# A Minibinder for Single-Stranded DNA-Binding Protein

A phenylalanine on a β-strand, ringed by binder side chains, marks this site on the single-stranded DNA-binding protein of Acidobacteriota. All structures and binding changes here are computational predictions, not observations.

Target: MNRVILIGFLGKDAEVKTTRQNAAFTVLSLATSRRWKNRDTGEYQSQTTWHRCIVWGKLGNFAAGLTKGAHVQLEGEIRTRQYQPKADSGTGQKSITEVRVTSLTKLDRSKKPAEDAA

Starting binder: PSEEDIADAFFAAFVKQQAAGDLSLRQMFRIAERRVRRRFGVSKRELRAIILRQYGDNFARYMND

Predicted complex (target, then binder):
């Protein structure tokens, strides 16, 4: 089983990119946070984790309209891929951890445009 | 500090509130707003203008007190 559910906020606008075969995909930079109490000091500490989220196809087109500060929930799987920082170099492989997004929902609700104003 | 620095500090303070688990988004906004105003010495009006310029409408609904 490889499944992750993330709820957080975009730290920057969605970035649309293309492969060499002209396949479009969207990259989201999603912030989540955790908080804990330091047992030695009694103080709360927090850590923000940044998630690189990859959205393909039709869902990617929806993601492309998301802007920094957007509140989203997404689900997907964790993928680690290898790449070379210098394409013609045989040294220094790097790894990157990404979320391959399979569902995505914008949580921002502005459904209160009007009320029963006469 | 630049407008971008202030906006970044606001976003960082805001997302930290996610970890509490039971805060409303409005409550998270107020906490972050108060902290950034204290840290940078900016008015509520100034900070909200910065947030609107940097983040568009994504936080606008929380600006109604």
């Amino acid at each position: 089983m490889n499944r992750v559910i993330l709820i957080g906020f975009l730290g920057k606008d969605a970035e649309v990119k293309t492969t060499r075969q002209n396949a479009a995909f969207t990259v989201l930079s999603l912030a989540t946070s955790r908080r804990w109490k330091n047992r030695d000091t009694g103080e709360y500490q927090s850590q923000t984790t940044w998630h690189r989220c990859i959205v393909w196809g039709k869902l990617g087109n929806f993601a492309a309209g998301l802007t920094k500060g957007a509140h989203v929930q997404l689900e997907g799987e964790i993928r680690t891929r290898q790449y070379q920082p210098k394409a013609d170099s045989g040294t220094g492989q790097k790894s990157i951890t990404e979320v391959r997004v399979t569902s995505l929902t914008k949580l921002d609700r502005s459904k209160k445009p009007a009320e029963d104003a006469a | 500090p630049s407008e971008e620095d202030i906006a970044d500090a606001f976003f960082a303070a805001f997302v930290k509130q996610q970890a509490a688990g039971d805060l409303s988004l409005r409550q998270m906004f107020r906490i972050a707003e108060r902290r950034v105003r204290r840290r940078f010495g900016v008015s509520k009006r100034e900070l909200r203008a910065i947030i609107l310029r940097q983040y568009g409408d994504n936080f606008a609904r929380y600006m109604n007190d």

That phenylalanine is target F9. The 65-residue binder lays helix 1 across it, helix 2 reaches target H71, and helices 3 and 4 meet target K68 and its neighbours. Each variant adds one mutation to the working design, the best binder so far, and is compared with it.

## Helices 1 and 2

Q: What happens to affinity when A20→V is introduced into the binder?

A: Predicted affinity rises, and the mutation is kept. Alanine and valine both only graze target R35 from helix 1, so the contacts do not explain the gain.

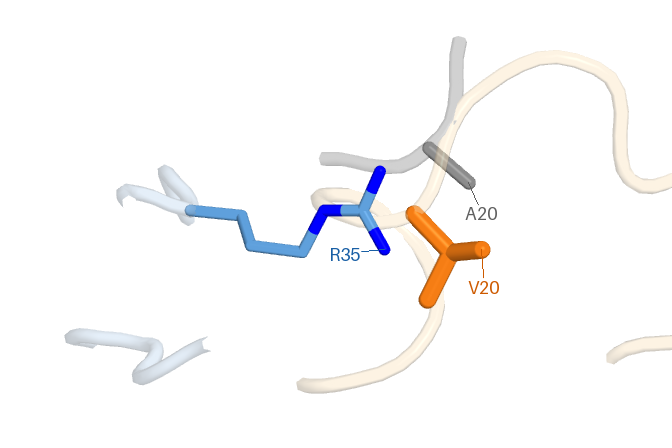
A20→V beside target R35, with the old side chain gray, the new one orange and target residues blue. Throughout, dashed lines are the polar contacts of just the one model drawn; a bond that most other predictions lack is treated as absent in the text.

Q: Does L25→Q make the binder stickier?

A: No, it is predicted to be less sticky, so L25 stays. Both side chains rest against target H71 from helix 2, but nonpolar leucine may suit that ring better than a polar amide does.

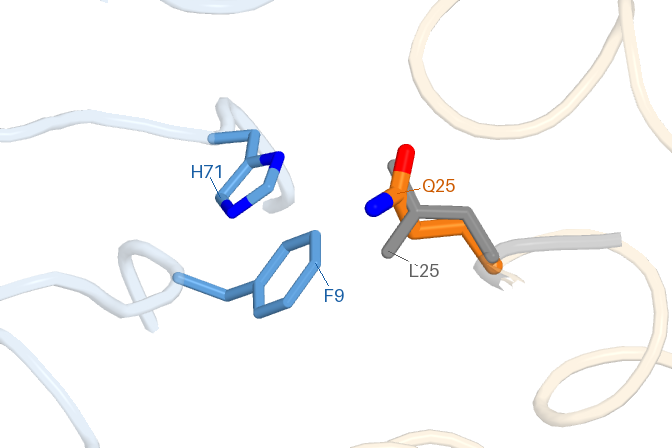
L25→Q with target F9 and H71.

Q: What is the predicted binding consequence of A12→M?

A: Improvement. Alanine makes no lasting contact from this helix 1 position, whereas methionine reaches target T48 and W50, probably burying more nonpolar surface. M12 joins V20 in the working design.

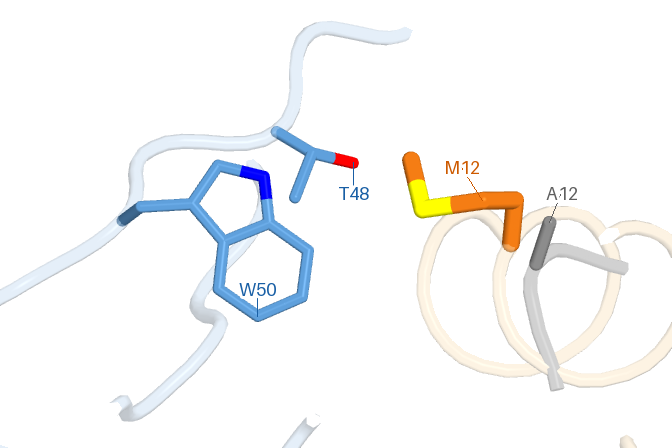
A12→M with target T48 and W50.

## Around target K68 and G69

Q: True or false: would Y55→L impair recognition of the target?

A: True, predicted recognition is greatly impaired. Leucine still lies against target K68 from helix 3, but binder Q54 loses its hydrogen bond to that lysine and binder N58 leaves target A70. A new salt bridge from binder D8 to the lysine apparently cannot compensate. Y55 stays.

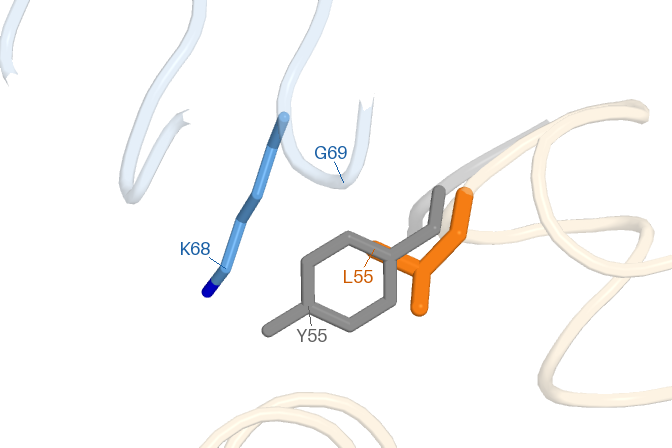
Y55→L with target K68 and G69.

Q: Is Q54→L good or bad news for binding?

A: Bad news, by prediction, so Q54 stays. Glutamine hydrogen-bonds to target K68, which leucine can do only through its backbone, and binder N58 again loses target A70. A polar side chain may be the better neighbour for the charged lysine.

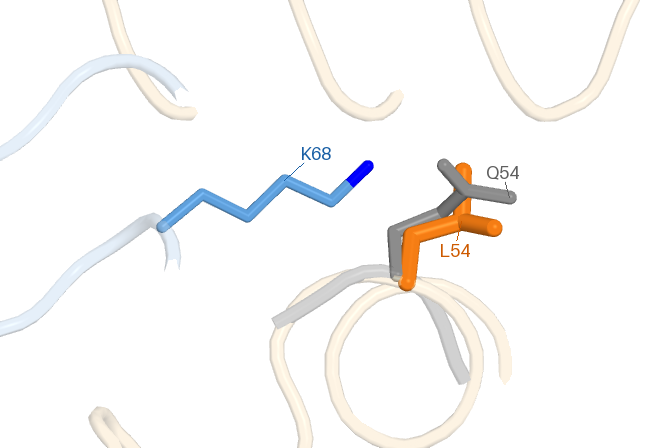
Q54→L with target K68.

Q: What happens to affinity with F59→K?

A: Predicted affinity falls sharply, and F59 stays. This helix 4 ring covers target G69. Lysine keeps that contact and adds a hydrogen bond to the glycine's backbone, but partly burying a charge probably costs more than the bond returns.

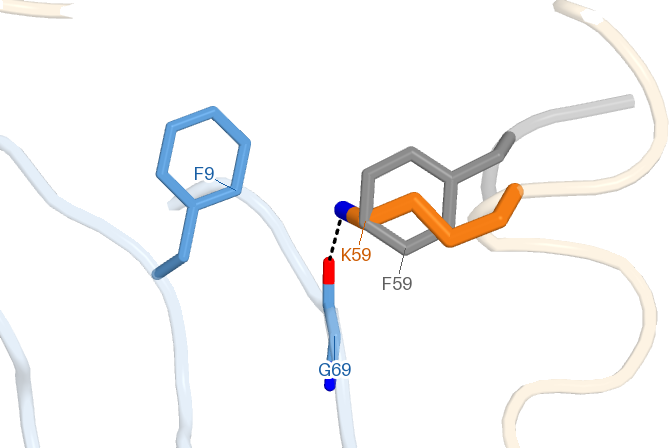
F59→K with target F9 and G69.

## Helix 1 on the target's strands

Q: Does K16→N make the binder stickier?

A: No, less sticky in the prediction. Lysine only skims target S33, S46 and T48, while asparagine hydrogen-bonds to T48. The contacts leave the decline unexplained, and K16 remains.

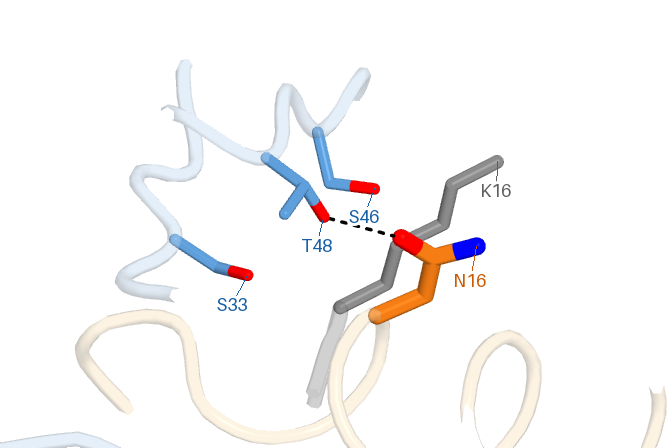
K16→N with target S33, S46 and T48.

Q: Which word describes the predicted effect of V15→I on binding?

A: Decline. Both residues touch target F9 and form a backbone hydrogen bond to target S33, but isoleucine trades target A31 for W50. Binder F11 also loses target A31, and binder M12 loses target T48, suggesting that the extra carbon crowds its neighbours. V15 stays.

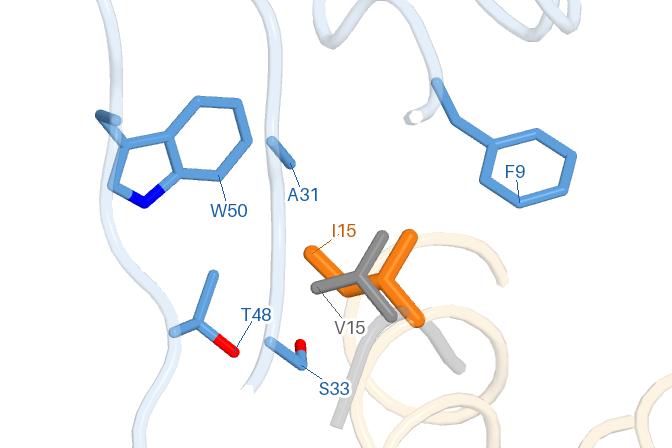
V15→I with target F9, A31, S33, T48 and W50.

Q: True or false: would K16→I impair recognition?

A: False, predicted recognition stays about steady. Isoleucine replaces lysine's glancing contacts with packing against target S46 and Q47. As with asparagine, closer contact brings no benefit, and the working design keeps K16.

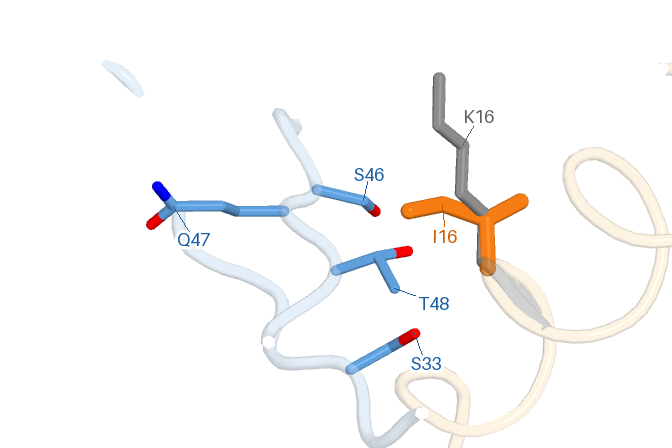
K16→I with target S33, S46, Q47 and T48.

Q: Is F11→M good or bad news for binding?

A: Very bad news for predicted binding, so F11 stays. Phenylalanine nestles among target F9, L10, G11, A31 and W50, whereas methionine merely brushes target L10, W50 and G69. A thin, flexible chain seems unable to fill the space of a flat ring.

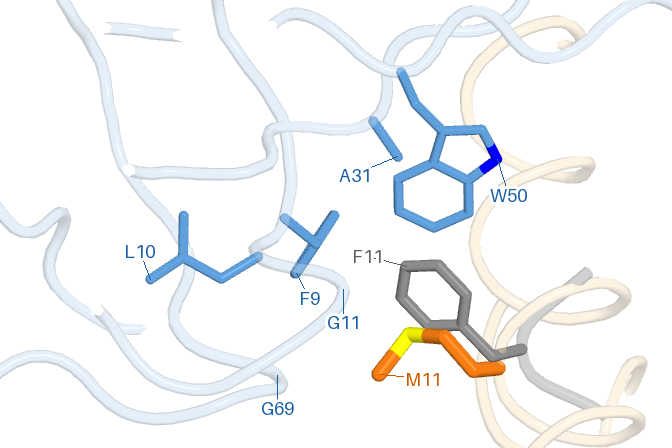
F11→M with target F9, L10, G11, A31, W50 and G69.

## Helix 3 beside target K68

Q: What happens to affinity when Y55→E is introduced?

A: Computed affinity drops steeply. Glutamate keeps tyrosine's contact with target K68 and adds a salt bridge to it, as does binder D8, while binder Q54 loses its hydrogen bond. Charge pairing appears a poor substitute for the ring, and Y55 stays.

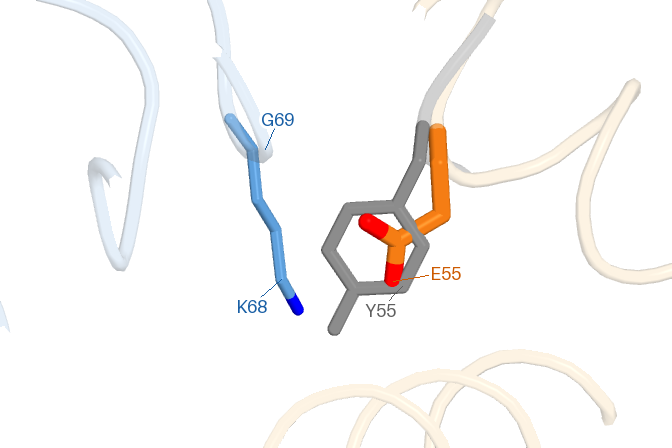
Y55→E with target K68 and G69.

Q: Does Y55→R make the binder stickier?

A: No, it is predicted to be far less sticky, and is dropped. Arginine lies along target K68 and gains a hydrogen bond to the backbone of target G11, while binder Q54 again loses its bond. With nonpolar, acidic and basic replacements all faring badly, tyrosine's aromatic shape is probably what matters.

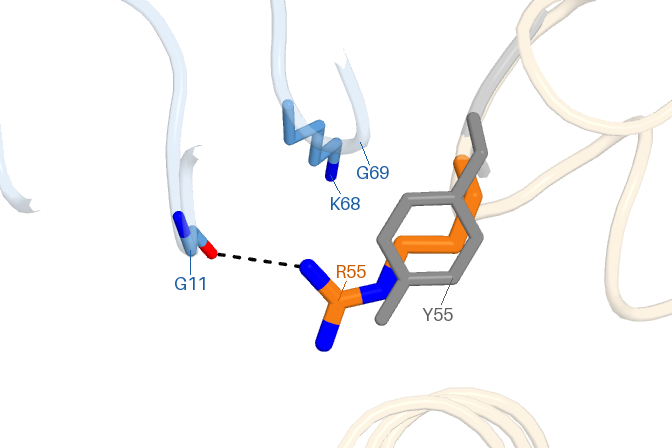
Y55→R with target G11, K68 and G69.

## Target F9 and the interface rim

Q: What is the expected binding consequence of F14→M?

A: Improvement. Methionine keeps phenylalanine's contact with target F9, and its flexibility may let helix 1 settle better. Binder V15 gains target T32, while binder Q18 packs against target I7 and shifts its hydrogen bond from the backbone of target A31 to that of I7. M14 is carried forward, even though binder Q54 loses its bond to target K68. That loss alone is therefore unlikely to explain the position 55 results.

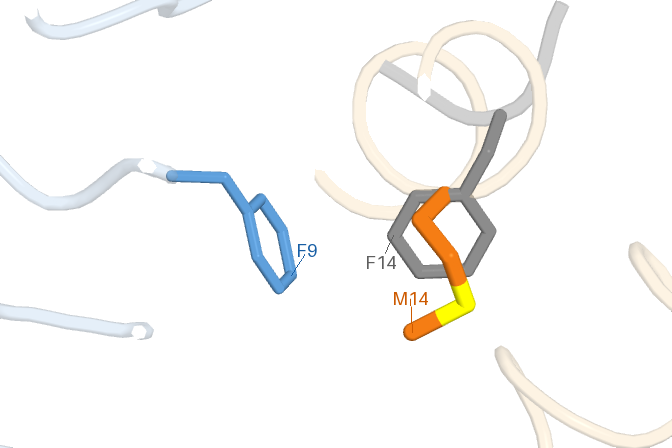
F14→M with target F9.

Q: True or false: would S24→R impair recognition?

A: True, modelled recognition suffers badly, so S24 stays. This loop serine lightly touches target S110, while arginine finds no stable partner. Binder V15 also loses its backbone hydrogen bond to target S33, suggesting a disturbance that spreads to helix 1.

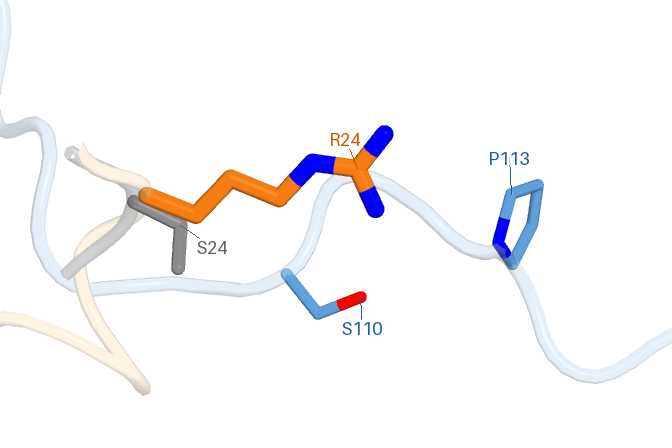
S24→R with target S110 and P113.

Q: Is Q18→H good or bad news for binding?

A: Neither, as predicted binding is about the same. Histidine preserves glutamine's packing against target I7 and F9 and its hydrogen bond to target H71. It lacks the bond to the I7 backbone but adds packing against H71, perhaps an even trade. Q18 stays.

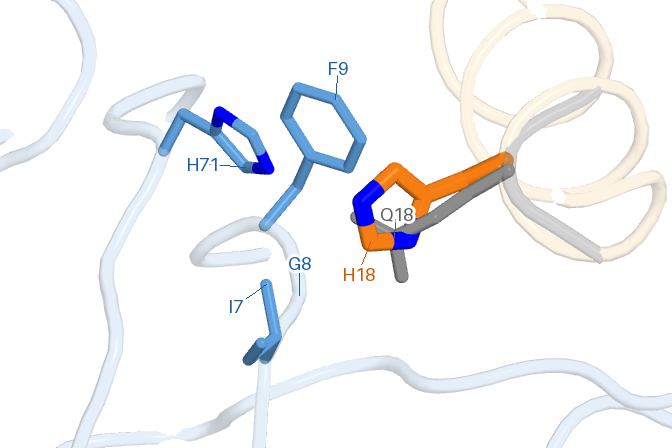
Q18→H with target I7, G8, F9 and H71.

Q: What happens to affinity with F11→Q?

A: Predicted affinity falls steeply, and F11 stays. The variant cannot be placed reliably on the target, so its contacts are unknown. Like methionine, glutamine presumably cannot reproduce the ring's fit among target F9, L10, G11, A31 and W50.

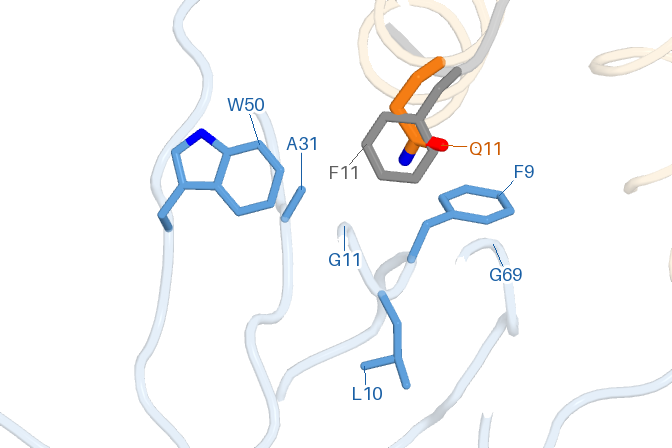
F11→Q, laid onto the working design's pose, with target F9, L10, G11, A31, W50 and G69.

## The whole interface

The best design combines A20→V, A12→M and F14→M. It is predicted to bind far better than the starting binder, and its interface is modelled with confidence.

Final binder: PSEEDIADAFFMAMVKQQAVGDLSLRQMFRIAERRVRRRFGVSKRELRAIILRQYGDNFARYMND

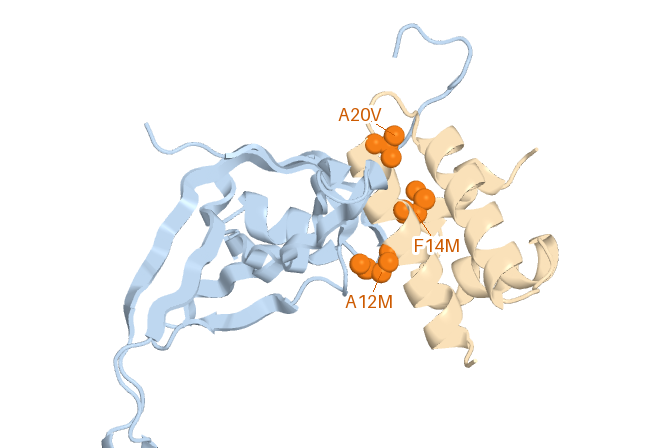
The final complex, with the target pale blue, the binder pale orange and side chains that differ from the start as orange spheres.

The predictions favor a largely nonpolar helix 1 over target F9 and W50. On the binder, that means phenylalanine at 11, methionines at 12 and 14, and compact valines at 15 and 20. Position 18 accepts glutamine or histidine, both of which pack and hydrogen-bond. Elsewhere, the predictions favor leucine at 25 against target H71, and the aromatic binder residues Y55 and F59 against target K68 and G69, with polar Q54 alongside.

They disfavor replacing the binder's rings at 11, 55 or 59, enlarging 15, or putting arginine in the loop at 24. Nor do they reward every new polar contact: variants that add a hydrogen bond or salt bridge at 16, 55 or 59 are all predicted to bind worse.